The surface covered on this lipocalin-like domain-containing protein from Bacteroidota is a patch of strands and loops. It mixes nonpolar methionine, isoleucine, valine and proline with asparagines and acidic side chains. The binder is a nanobody (VHH), examined as a ranked series of variants. All structures and binding effects here come from computation, and none has been measured at the bench.

Target sequence: MKRIALATLLLSGAYTGFAQCDKKVTLSASKTEYLDAAGSVQKSEDETTSIQISKDSLVITPSSAPAPMTGPITSQTCNWTTAYKEGKSVIKAKLSDGNNVMNLTLTIEGKDGKVNVVATIDEMPDQQIRVAVDSFKEQS

Starting nanobody: QLQLVESGGGLVQAGGSMRLSCAASGSLIGYSVGWHRQAPGKQRELVAAISGDVTKYDDSVKGRFTISRDNTKNTVYLQMNSLKVEDTAVYYCARARLDGGFKLYWGQGTQVTVSS

Computed backbone of the complex, before any changes:
């Protein structure tokens, strides 16, 4: 439910988690897991990762990468029953590190007091990358 | 130093078939390999990828193109059937691995021209 009641109720029927889905957000994590296609952990690394999501762009900055990966969001769904805590977003983007372009899907899910992000890359169809989110908040 | 060499391109009539090959100078085991294409005036786009037994295809080629590989020959193939004029592009072989970062290694490309 929006906190502003009046004339803006025209779209109140949408199930979106409202304020969160319209905001620029930042997620941060301190551990990266590399999964096979079945979701089994193959490798785990301590790594700081920042994920910034705006209306039309995605920026992912892993501490181990020589450059941030940036690019346009090509599709996005955003459904949160409790802002930043419970729900799911699916974001598709074309990201570049300046040299290579990848077709990436991020799935952000908040459930049971945890937020996880799973990334898949079309160019590498048997791998998934998971980060456990330490911080998920609106960009100031 | 890895070398990827594409072959098998050329001129083909619409509705025809063509098989591209990509020979690698080293083992492809443990890597994702794929085909990308770049049409005139367009950006390079993924066509198909294979890693282990898992494949991914661009929607525009599903049912018409098949990616496969022979690890004993370090070779990747793209079987292209029911070719359309819009499939005209330079086709590039690429090898990828996610190990501390995403990196693609490219071949030099082979031209495919589909005439109406």
């Amino acid at each position: 439910m929006k906190r502003i009641a009046l004339a803006t109720l025209l779209l109140s029927g949408a199930y979106t988690g409202f304020a969160q889905c319209d905001k620029k957000v930042t997620l941060s994590a301190s551990k990266t897991e590399y999964l096979d296609a079945a979701g089994s952990v193959q490798k785990s690394e301590d790594e700081t990762t920042s994920i910034q999501i705006s209306k039309d762009s995605l920026v992912i900055t892993p501490s181990s990468a020589p450059a941030p990966m940036t690019g346009p969001i090509t599709s996005q769904t955003c459904n949160w029953t409790t802002a930043y805590k419970e729900g799911k977003s699916v974001i598709k983007a074309k990201l570049s590190d300046g040299n290579n372009v990848m077709n990436l899907t991020l799935t952000i899910e908040g459930k049971d007091g945890k937020v996880n992000v799973v990334a898949t890359i079309d160019e590498m169809p048997d791998q998934q990358i998971r980060v456990a989110v330490d911080s998920f908040k609106e960009q100031s | 130093q890895l070398q990827l060499v594409e072959s098998g391109g050329g001129l083909v009539q619409a509705g025809g078939s063509m098989r591209l090959s990509c020979a690698a100078s080293g083992s492809l085991i443990g890597y994702s390999v794929g085909w990308h294409r770049q049409a005139p005036g367009k950006q390079r786009e993924l066509v198909a990828a294979i890693s282990g037994d898992v494949t991914k295809y661009d929607d525009s080629v599903k049912g018409r193109f098949t990616i496969s590989r022979d690890n004993t020959k370090n070779t990747v193939y793209l079987q292209m059937n029911s070719l359309k004029v819009e499939d005209t592009a330079v086709y590039y072989c690429a090898r990828a691995r996610l190990d501390g970062g995403f990196k693609l290694y490219w071949g030099q490309g082979t031209q495919v021209t589909v005439s109406s």

Numbering runs sequentially along each chain, without an antibody scheme. Each variant is built on and compared with the current lead, initially the starting nanobody.

## Variant 1: p.Phe102Tyr

Binder Phe102, in CDR3, rests against target Asn100, Met102, Ile121, Glu123 and Met124. Is the predicted effect of p.Phe102Tyr on affinity enhancing, neutral or detrimental?

Enhancing, so this becomes the current lead. Tyr102 lies against target Asn100, Val101, Met102 and Ile121 and hydrogen-bonds to the Val101 backbone. The gain probably comes from adding a polar anchor while keeping an aromatic ring on a largely nonpolar patch.

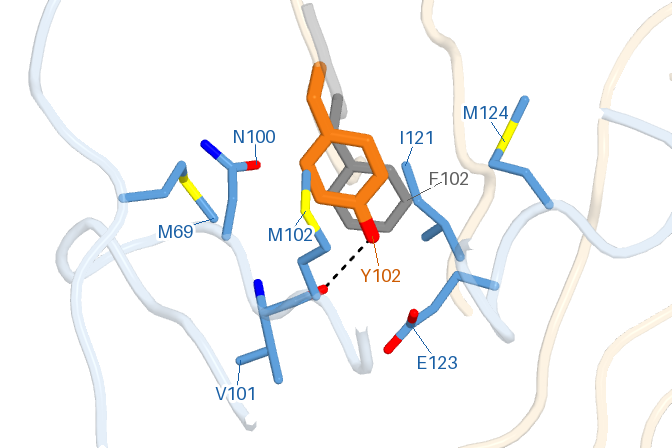
The p.Phe102Tyr swap, old side chain gray and new one orange, with target residues including Val101, Met102 and Ile121 in blue. Each close-up shows one of several predicted models, with close polar atoms joined by dashes; the description keeps to bonds found in a majority of the models.

## Variant 2: p.Ser32Val + p.Asp99Glu

Binder Ser32, in CDR1, touches target Met124 and hydrogen-bonds to the Glu123 backbone. Binder Asp99, in CDR3, forms a salt bridge with target Lys43. Which is expected to bind more tightly, p.Ser32Val + p.Asp99Glu or the current lead?

The current lead, by far. The variant cannot be placed reliably on the target. Valine lacks serine's hydroxyl and glutamate reaches farther than aspartate, so either swap could upset a polar contact, but their effects cannot be separated.

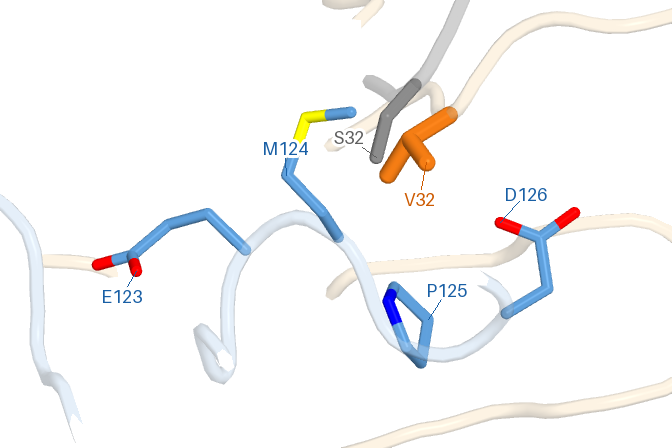
The p.Ser32Val swap beside target Glu123, Met124, Pro125 and Asp126.

## Variant 3: p.Lys103Ser

Binder Lys103, in CDR3, only grazes target Asn100. What is the computed binding outcome of p.Lys103Ser?

A large reduction, and the swap is dropped. Ser103 brushes target Met102, and the nanobody shifts. Binder Ser32 moves its hydrogen bond from target Glu123 to Asp126, and binder Leu98 meets target Ile121. Binder Arg44 and Leu46 lose their respective contacts with target Lys94 and Asp122. The cost may lie in this rearrangement, since the lysine's own contact explains little.

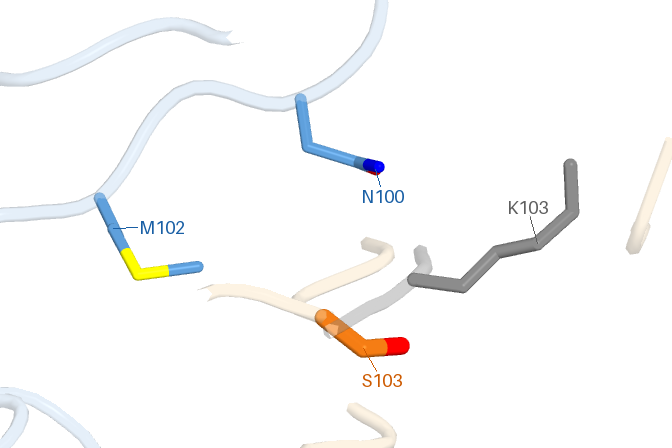
The p.Lys103Ser swap near target Asn100 and Met102.

## Variant 4: p.Arg97Thr

Binder Arg97, in CDR3, makes only glancing contact with target Met124. Is p.Arg97Thr predicted to be enhancing, neutral or detrimental for affinity?

Enhancing, and Thr97 joins Tyr102 in the current lead. Threonine touches target Met124 just as lightly, while binder Ser32 loses its hydrogen bond to target Glu123. These contacts do not explain the gain, though a smaller side chain might let CDR3 settle more comfortably.

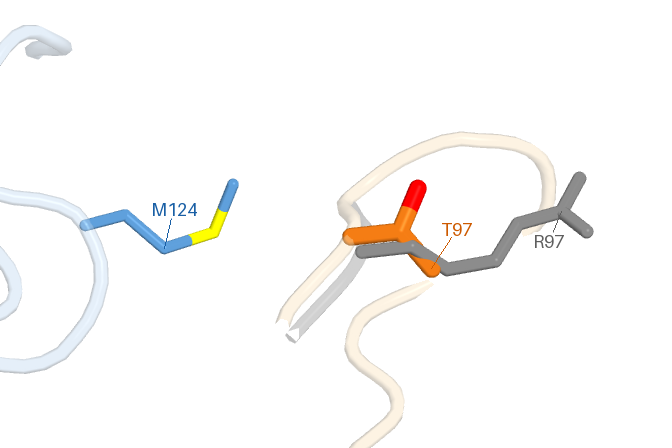
The p.Arg97Thr swap next to target Met124.

## Variant 5: p.Ala49Tyr

Binder Ala49, in CDR2, sits against target Glu123 and Pro125. Between p.Ala49Tyr and the current lead, which has the tighter modelled binding?

The current lead does, by a wide margin. No dependable bound arrangement emerges for the variant. A methyl group can lie very close to the target loop, and there is probably no room for an aromatic ring.

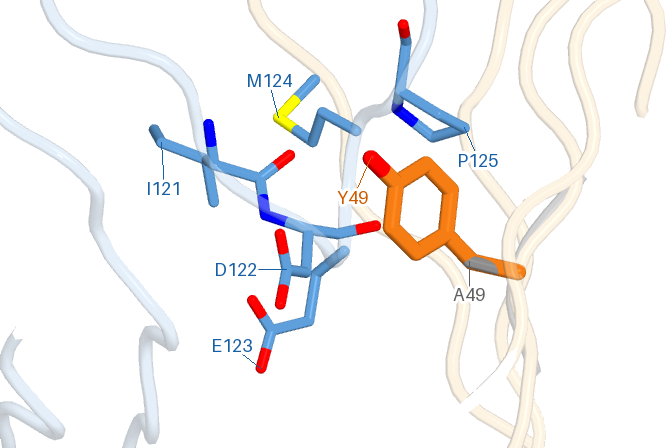
The p.Ala49Tyr variant laid onto the earlier design's pose, with target Ile121 through Pro125.

## Variant 6: p.Ala49Glu

Binder Ala49 still lies against target Glu123 and Pro125. What does p.Ala49Glu do to predicted binding?

It reduces it sharply, so alanine stays. The variant's placement is again uncertain. Glutamate could be repelled by target Asp122 and Glu123, but uncharged tyrosine also fares badly, which makes size the simpler shared explanation.

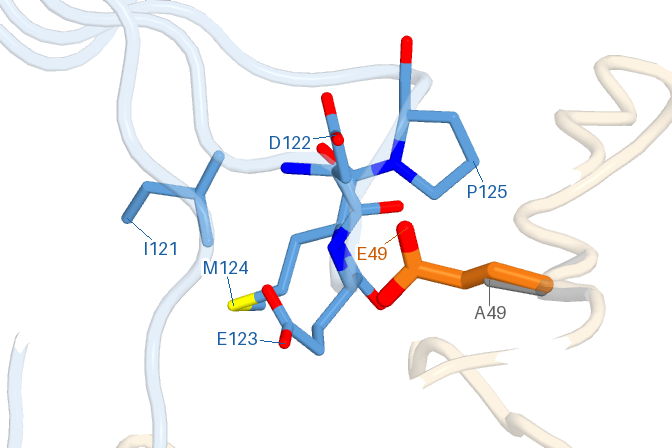
The p.Ala49Glu variant laid onto the earlier design's pose, with target Ile121 through Pro125.

## Variant 7: p.Val54Ile

Binder Val54, in CDR2, contacts target Pro125 and Asp126. How should the computed effect of p.Val54Ile be classed: enhancing, neutral or detrimental?

Neutral, and valine is retained. Ile54 meets the same target residues, suggesting that its extra carbon finds little more surface to bury.

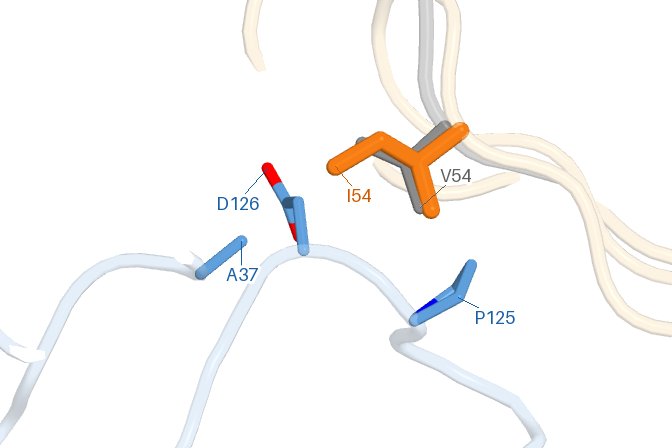
The p.Val54Ile swap with target Ala37, Pro125 and Asp126.

## Variant 8: p.Leu104Trp

Binder Leu104, in CDR3, leans on target Asn100 and Val101, and its backbone hydrogen-bonds to that asparagine. Which is predicted to hold the target more tightly, p.Leu104Trp or the current lead?

The current lead. Trp104 spreads over target Asn100, Met102, Glu123 and Met124, and binder Trp106 gains a hydrogen bond to target Asn100. However, binder Tyr102 and Arg44 lose their hydrogen bonds to target Val101 and Lys94, and binder Ala96 leaves target Met124. The large ring seems to win its contacts at the expense of more useful ones.

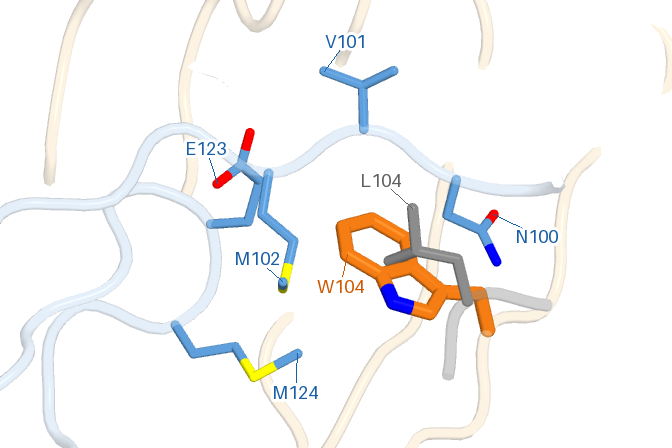
The p.Leu104Trp swap among target Asn100, Val101, Met102, Glu123 and Met124.

## Variant 9: p.Ser51Gly + p.Tyr102Trp

Binder Ser51, in CDR2, touches target Pro125 and Asp126 and hydrogen-bonds to the latter. Binder Tyr102 now covers target Asn100, Val101, Met102, Ile121 and Met124, with its bond to the Val101 backbone. What is the expected binding outcome of p.Ser51Gly + p.Tyr102Trp?

An improvement, and both swaps enter the current lead. Trp102 keeps the tyrosine's contacts, hydrogen bond included, and adds target Met69 and Glu123. Gly51 only skims the target loop, while binder Ser32 takes up a hydrogen bond to target Asp126. Binder Trp106 bonds to target Asn100, binder Leu98 trades target Tyr34 and Ile129 for Ile121, and binder Arg44 loses its bond to target Lys94.

A broad indole ring plausibly suits this methionine-rich patch, and glycine may ease the fit of CDR2. Neither swap is tested alone, so the credit belongs to the pair.

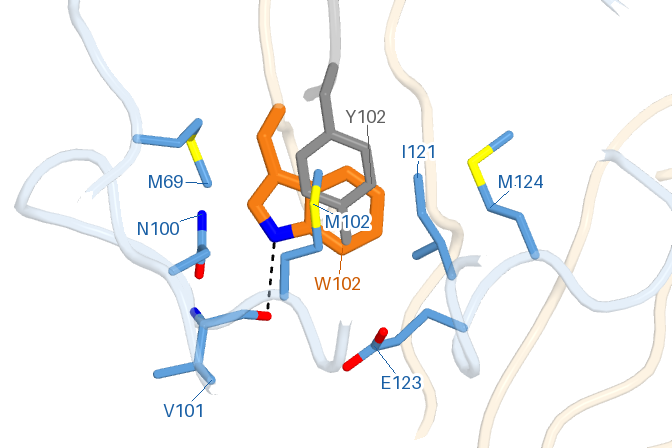
The p.Tyr102Trp swap with target residues including Met69, Val101, Met102, Ile121 and Met124.

## Variant 10: p.Lys103Thr

Binder Lys103 remains just within reach of target Asn100. Is the modelled effect of p.Lys103Thr enhancing, neutral or detrimental?

Neutral, so lysine stays. Thr103 makes the same faint contact, and the positive charge appears dispensable. Branched threonine may support the loop better than serine, but the two are tested in different leads, which could also account for the contrast.

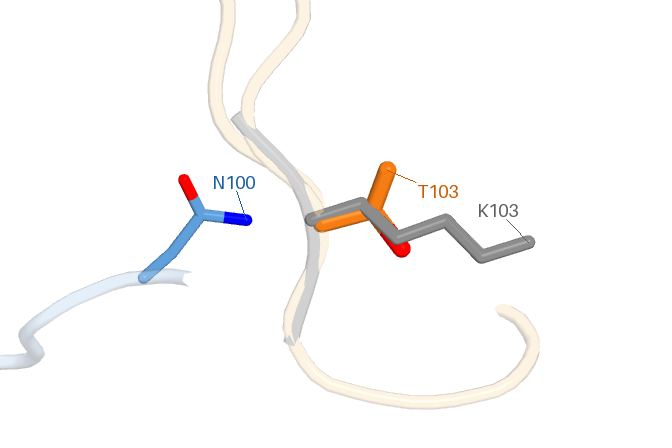
The p.Lys103Thr swap near target Asn100.

## Variant 11: p.Thr97Leu

Binder Thr97 scarcely reaches target Met124. Which has the stronger computed binding, p.Thr97Leu or the current lead?

The current lead, by a long way. Leu97 also hardly meets target Met124. Binder Leu104 gains contact with target Met102, but binder Trp102 loses both its packing and its hydrogen bond with target Val101, and binder Leu98 leaves target Ile121. Since arginine also ranks below threonine, bulk here probably disturbs the shape of CDR3.

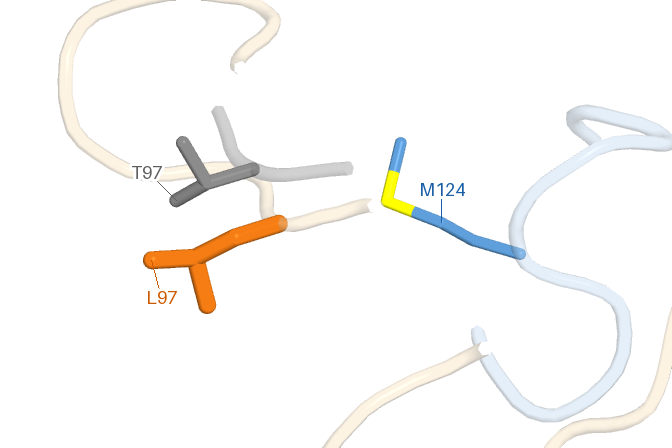
The p.Thr97Leu swap beside target Met124.

## Variant 12: p.Ala96Phe

Binder Ala96, in CDR3, nestles against target Met124. What happens to predicted binding with p.Ala96Phe?

It falls steeply, and alanine is kept. Phe96 reaches target Met102, Ile121, Glu123 and Met124, all already covered by binder Trp102. That tryptophan loses its hydrogen bond to target Val101 and its contact with Glu123, and binder Leu98 comes off target Ile121. The two rings likely compete for one surface.

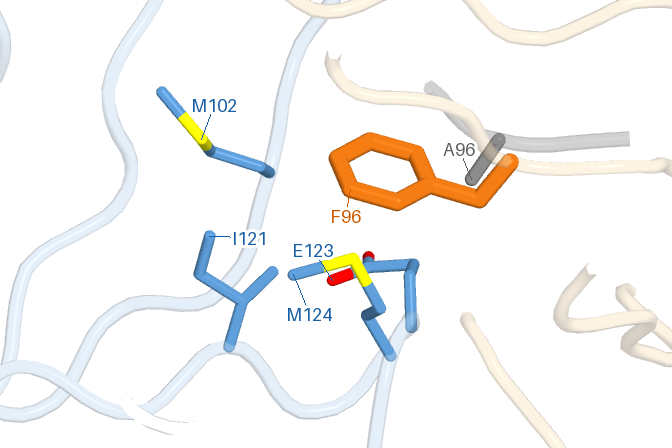
The p.Ala96Phe swap facing target Met102, Ile121, Glu123 and Met124.

## Variant 13: p.Thr97Ala

Binder Thr97 still has only its marginal contact with target Met124. Is p.Thr97Ala expected to enhance affinity, leave it alone or harm it?

It leaves it about the same, and threonine remains. Ala97 is similarly marginal, while binder Ala96 adds contact with target Glu123. Small size, more than threonine's hydroxyl, seems to be what matters here.

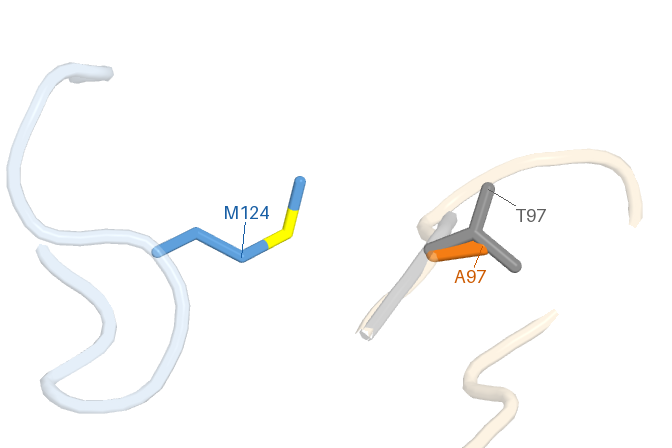
The p.Thr97Ala swap near target Met124.

## Variant 14: p.Lys56Gly

Binder Lys56, in CDR2, lies along target Asp122 and Pro125 and forms a salt bridge with the aspartate. Which is modelled to bind more tightly, p.Lys56Gly or the current lead?

Neither; they look equivalent, and the current lead stands. Gly56 loses the salt bridge and keeps only a trace of contact with target Pro125. Surface charge pairs often repay little more than the cost of shedding water and ordering a flexible side chain, which may be the case here.

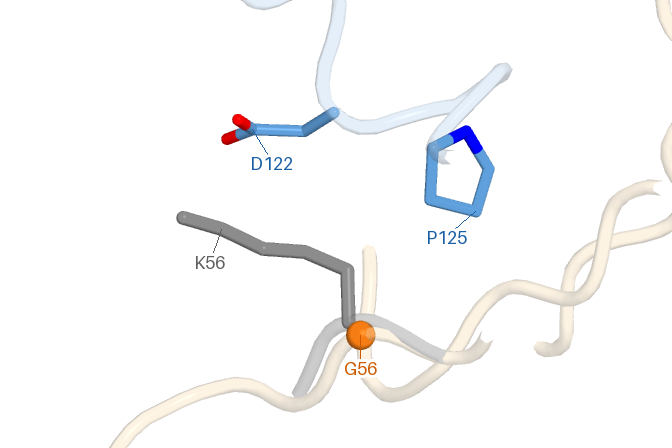
The p.Lys56Gly swap with target Asp122 and Pro125.

## Variant 15: p.Gly100Ser

Binder Gly100, in CDR3, lightly brushes target Pro66. What is the predicted binding outcome of p.Gly100Ser?

No meaningful shift, so glycine stays. Ser100 makes no lasting contact with the target, and its hydroxyl probably faces water.

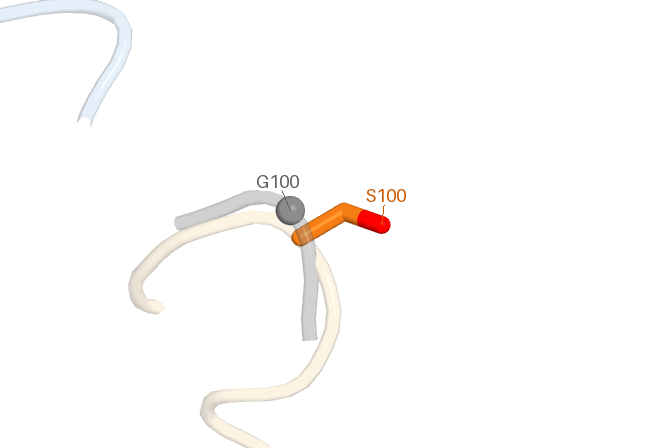
The p.Gly100Ser swap, with no target residue close enough to be drawn.

## Variant 16: p.Gly100Arg

Binder Gly100 again starts at the fringe of target Pro66. Is the computed effect of p.Gly100Arg enhancing, neutral or detrimental?

Neutral, and the swap is not carried forward. Arg100 grazes target Ser64 and Pro66, while binder Leu98 loses contact with target Ile121. Tolerance of both serine and arginine suggests an open position at the rim of the interface.

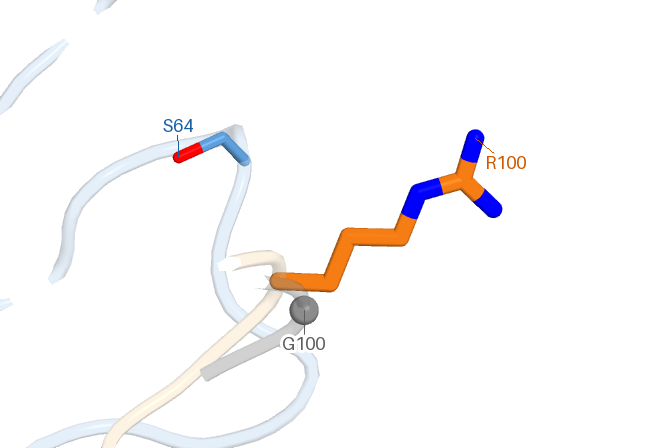
The p.Gly100Arg swap near target Ser64.

## What the predictions favor

The best design carries p.Ser51Gly + p.Arg97Thr + p.Phe102Trp relative to the start. Its predicted binding is far better, and its interface is modelled with confidence.

Final nanobody: QLQLVESGGGLVQAGGSMRLSCAASGSLIGYSVGWHRQAPGKQRELVAAIGGDVTKYDDSVKGRFTISRDNTKNTVYLQMNSLKVEDTAVYYCARATLDGGWKLYWGQGTQVTVSS

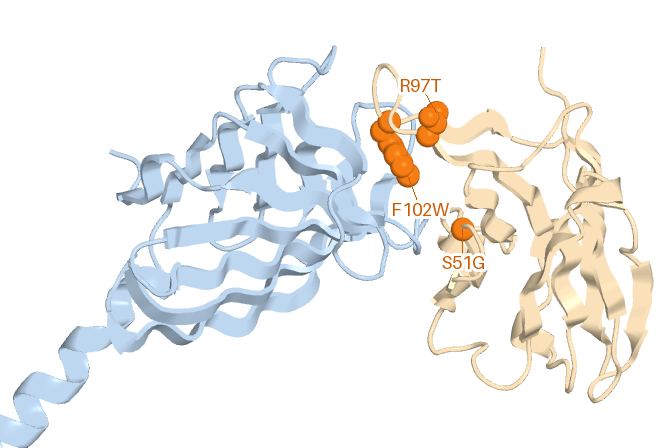
The whole final complex, target pale blue and binder pale orange, with side chains that differ from the start as orange spheres.

The predictions favor an aromatic side chain that can donate a hydrogen bond at binder position 102. In the best design, tryptophan covers target Met69, Met102, Ile121 and Met124 and bonds to the Val101 backbone. Every variant that loses this bond ranks lower. Around it, binder Ala96 and Leu98 add nonpolar contact, while binder Leu104 and Trp106 engage target Asn100.

Along the target loop from Asp122 to Asp126, the favored binder residues are compact: alanine at 49, valine or isoleucine at 54, and glycine at 51, although that glycine is tested only together with Trp102. Binder Ser32 and the backbone of binder Gly52 supply hydrogen bonds to target Asp126.

Binder position 97 does best with a small residue, threonine or alanine. Position 100 is permissive, the salt bridge from 56 appears optional, and 103 accepts lysine or threonine. The predictions advise against serine at 103, the pair p.Ser32Val + p.Asp99Glu, and above all added bulk at 49, 96, 97 or 104, where it seems to crowd the interface or dislodge the aromatic anchor.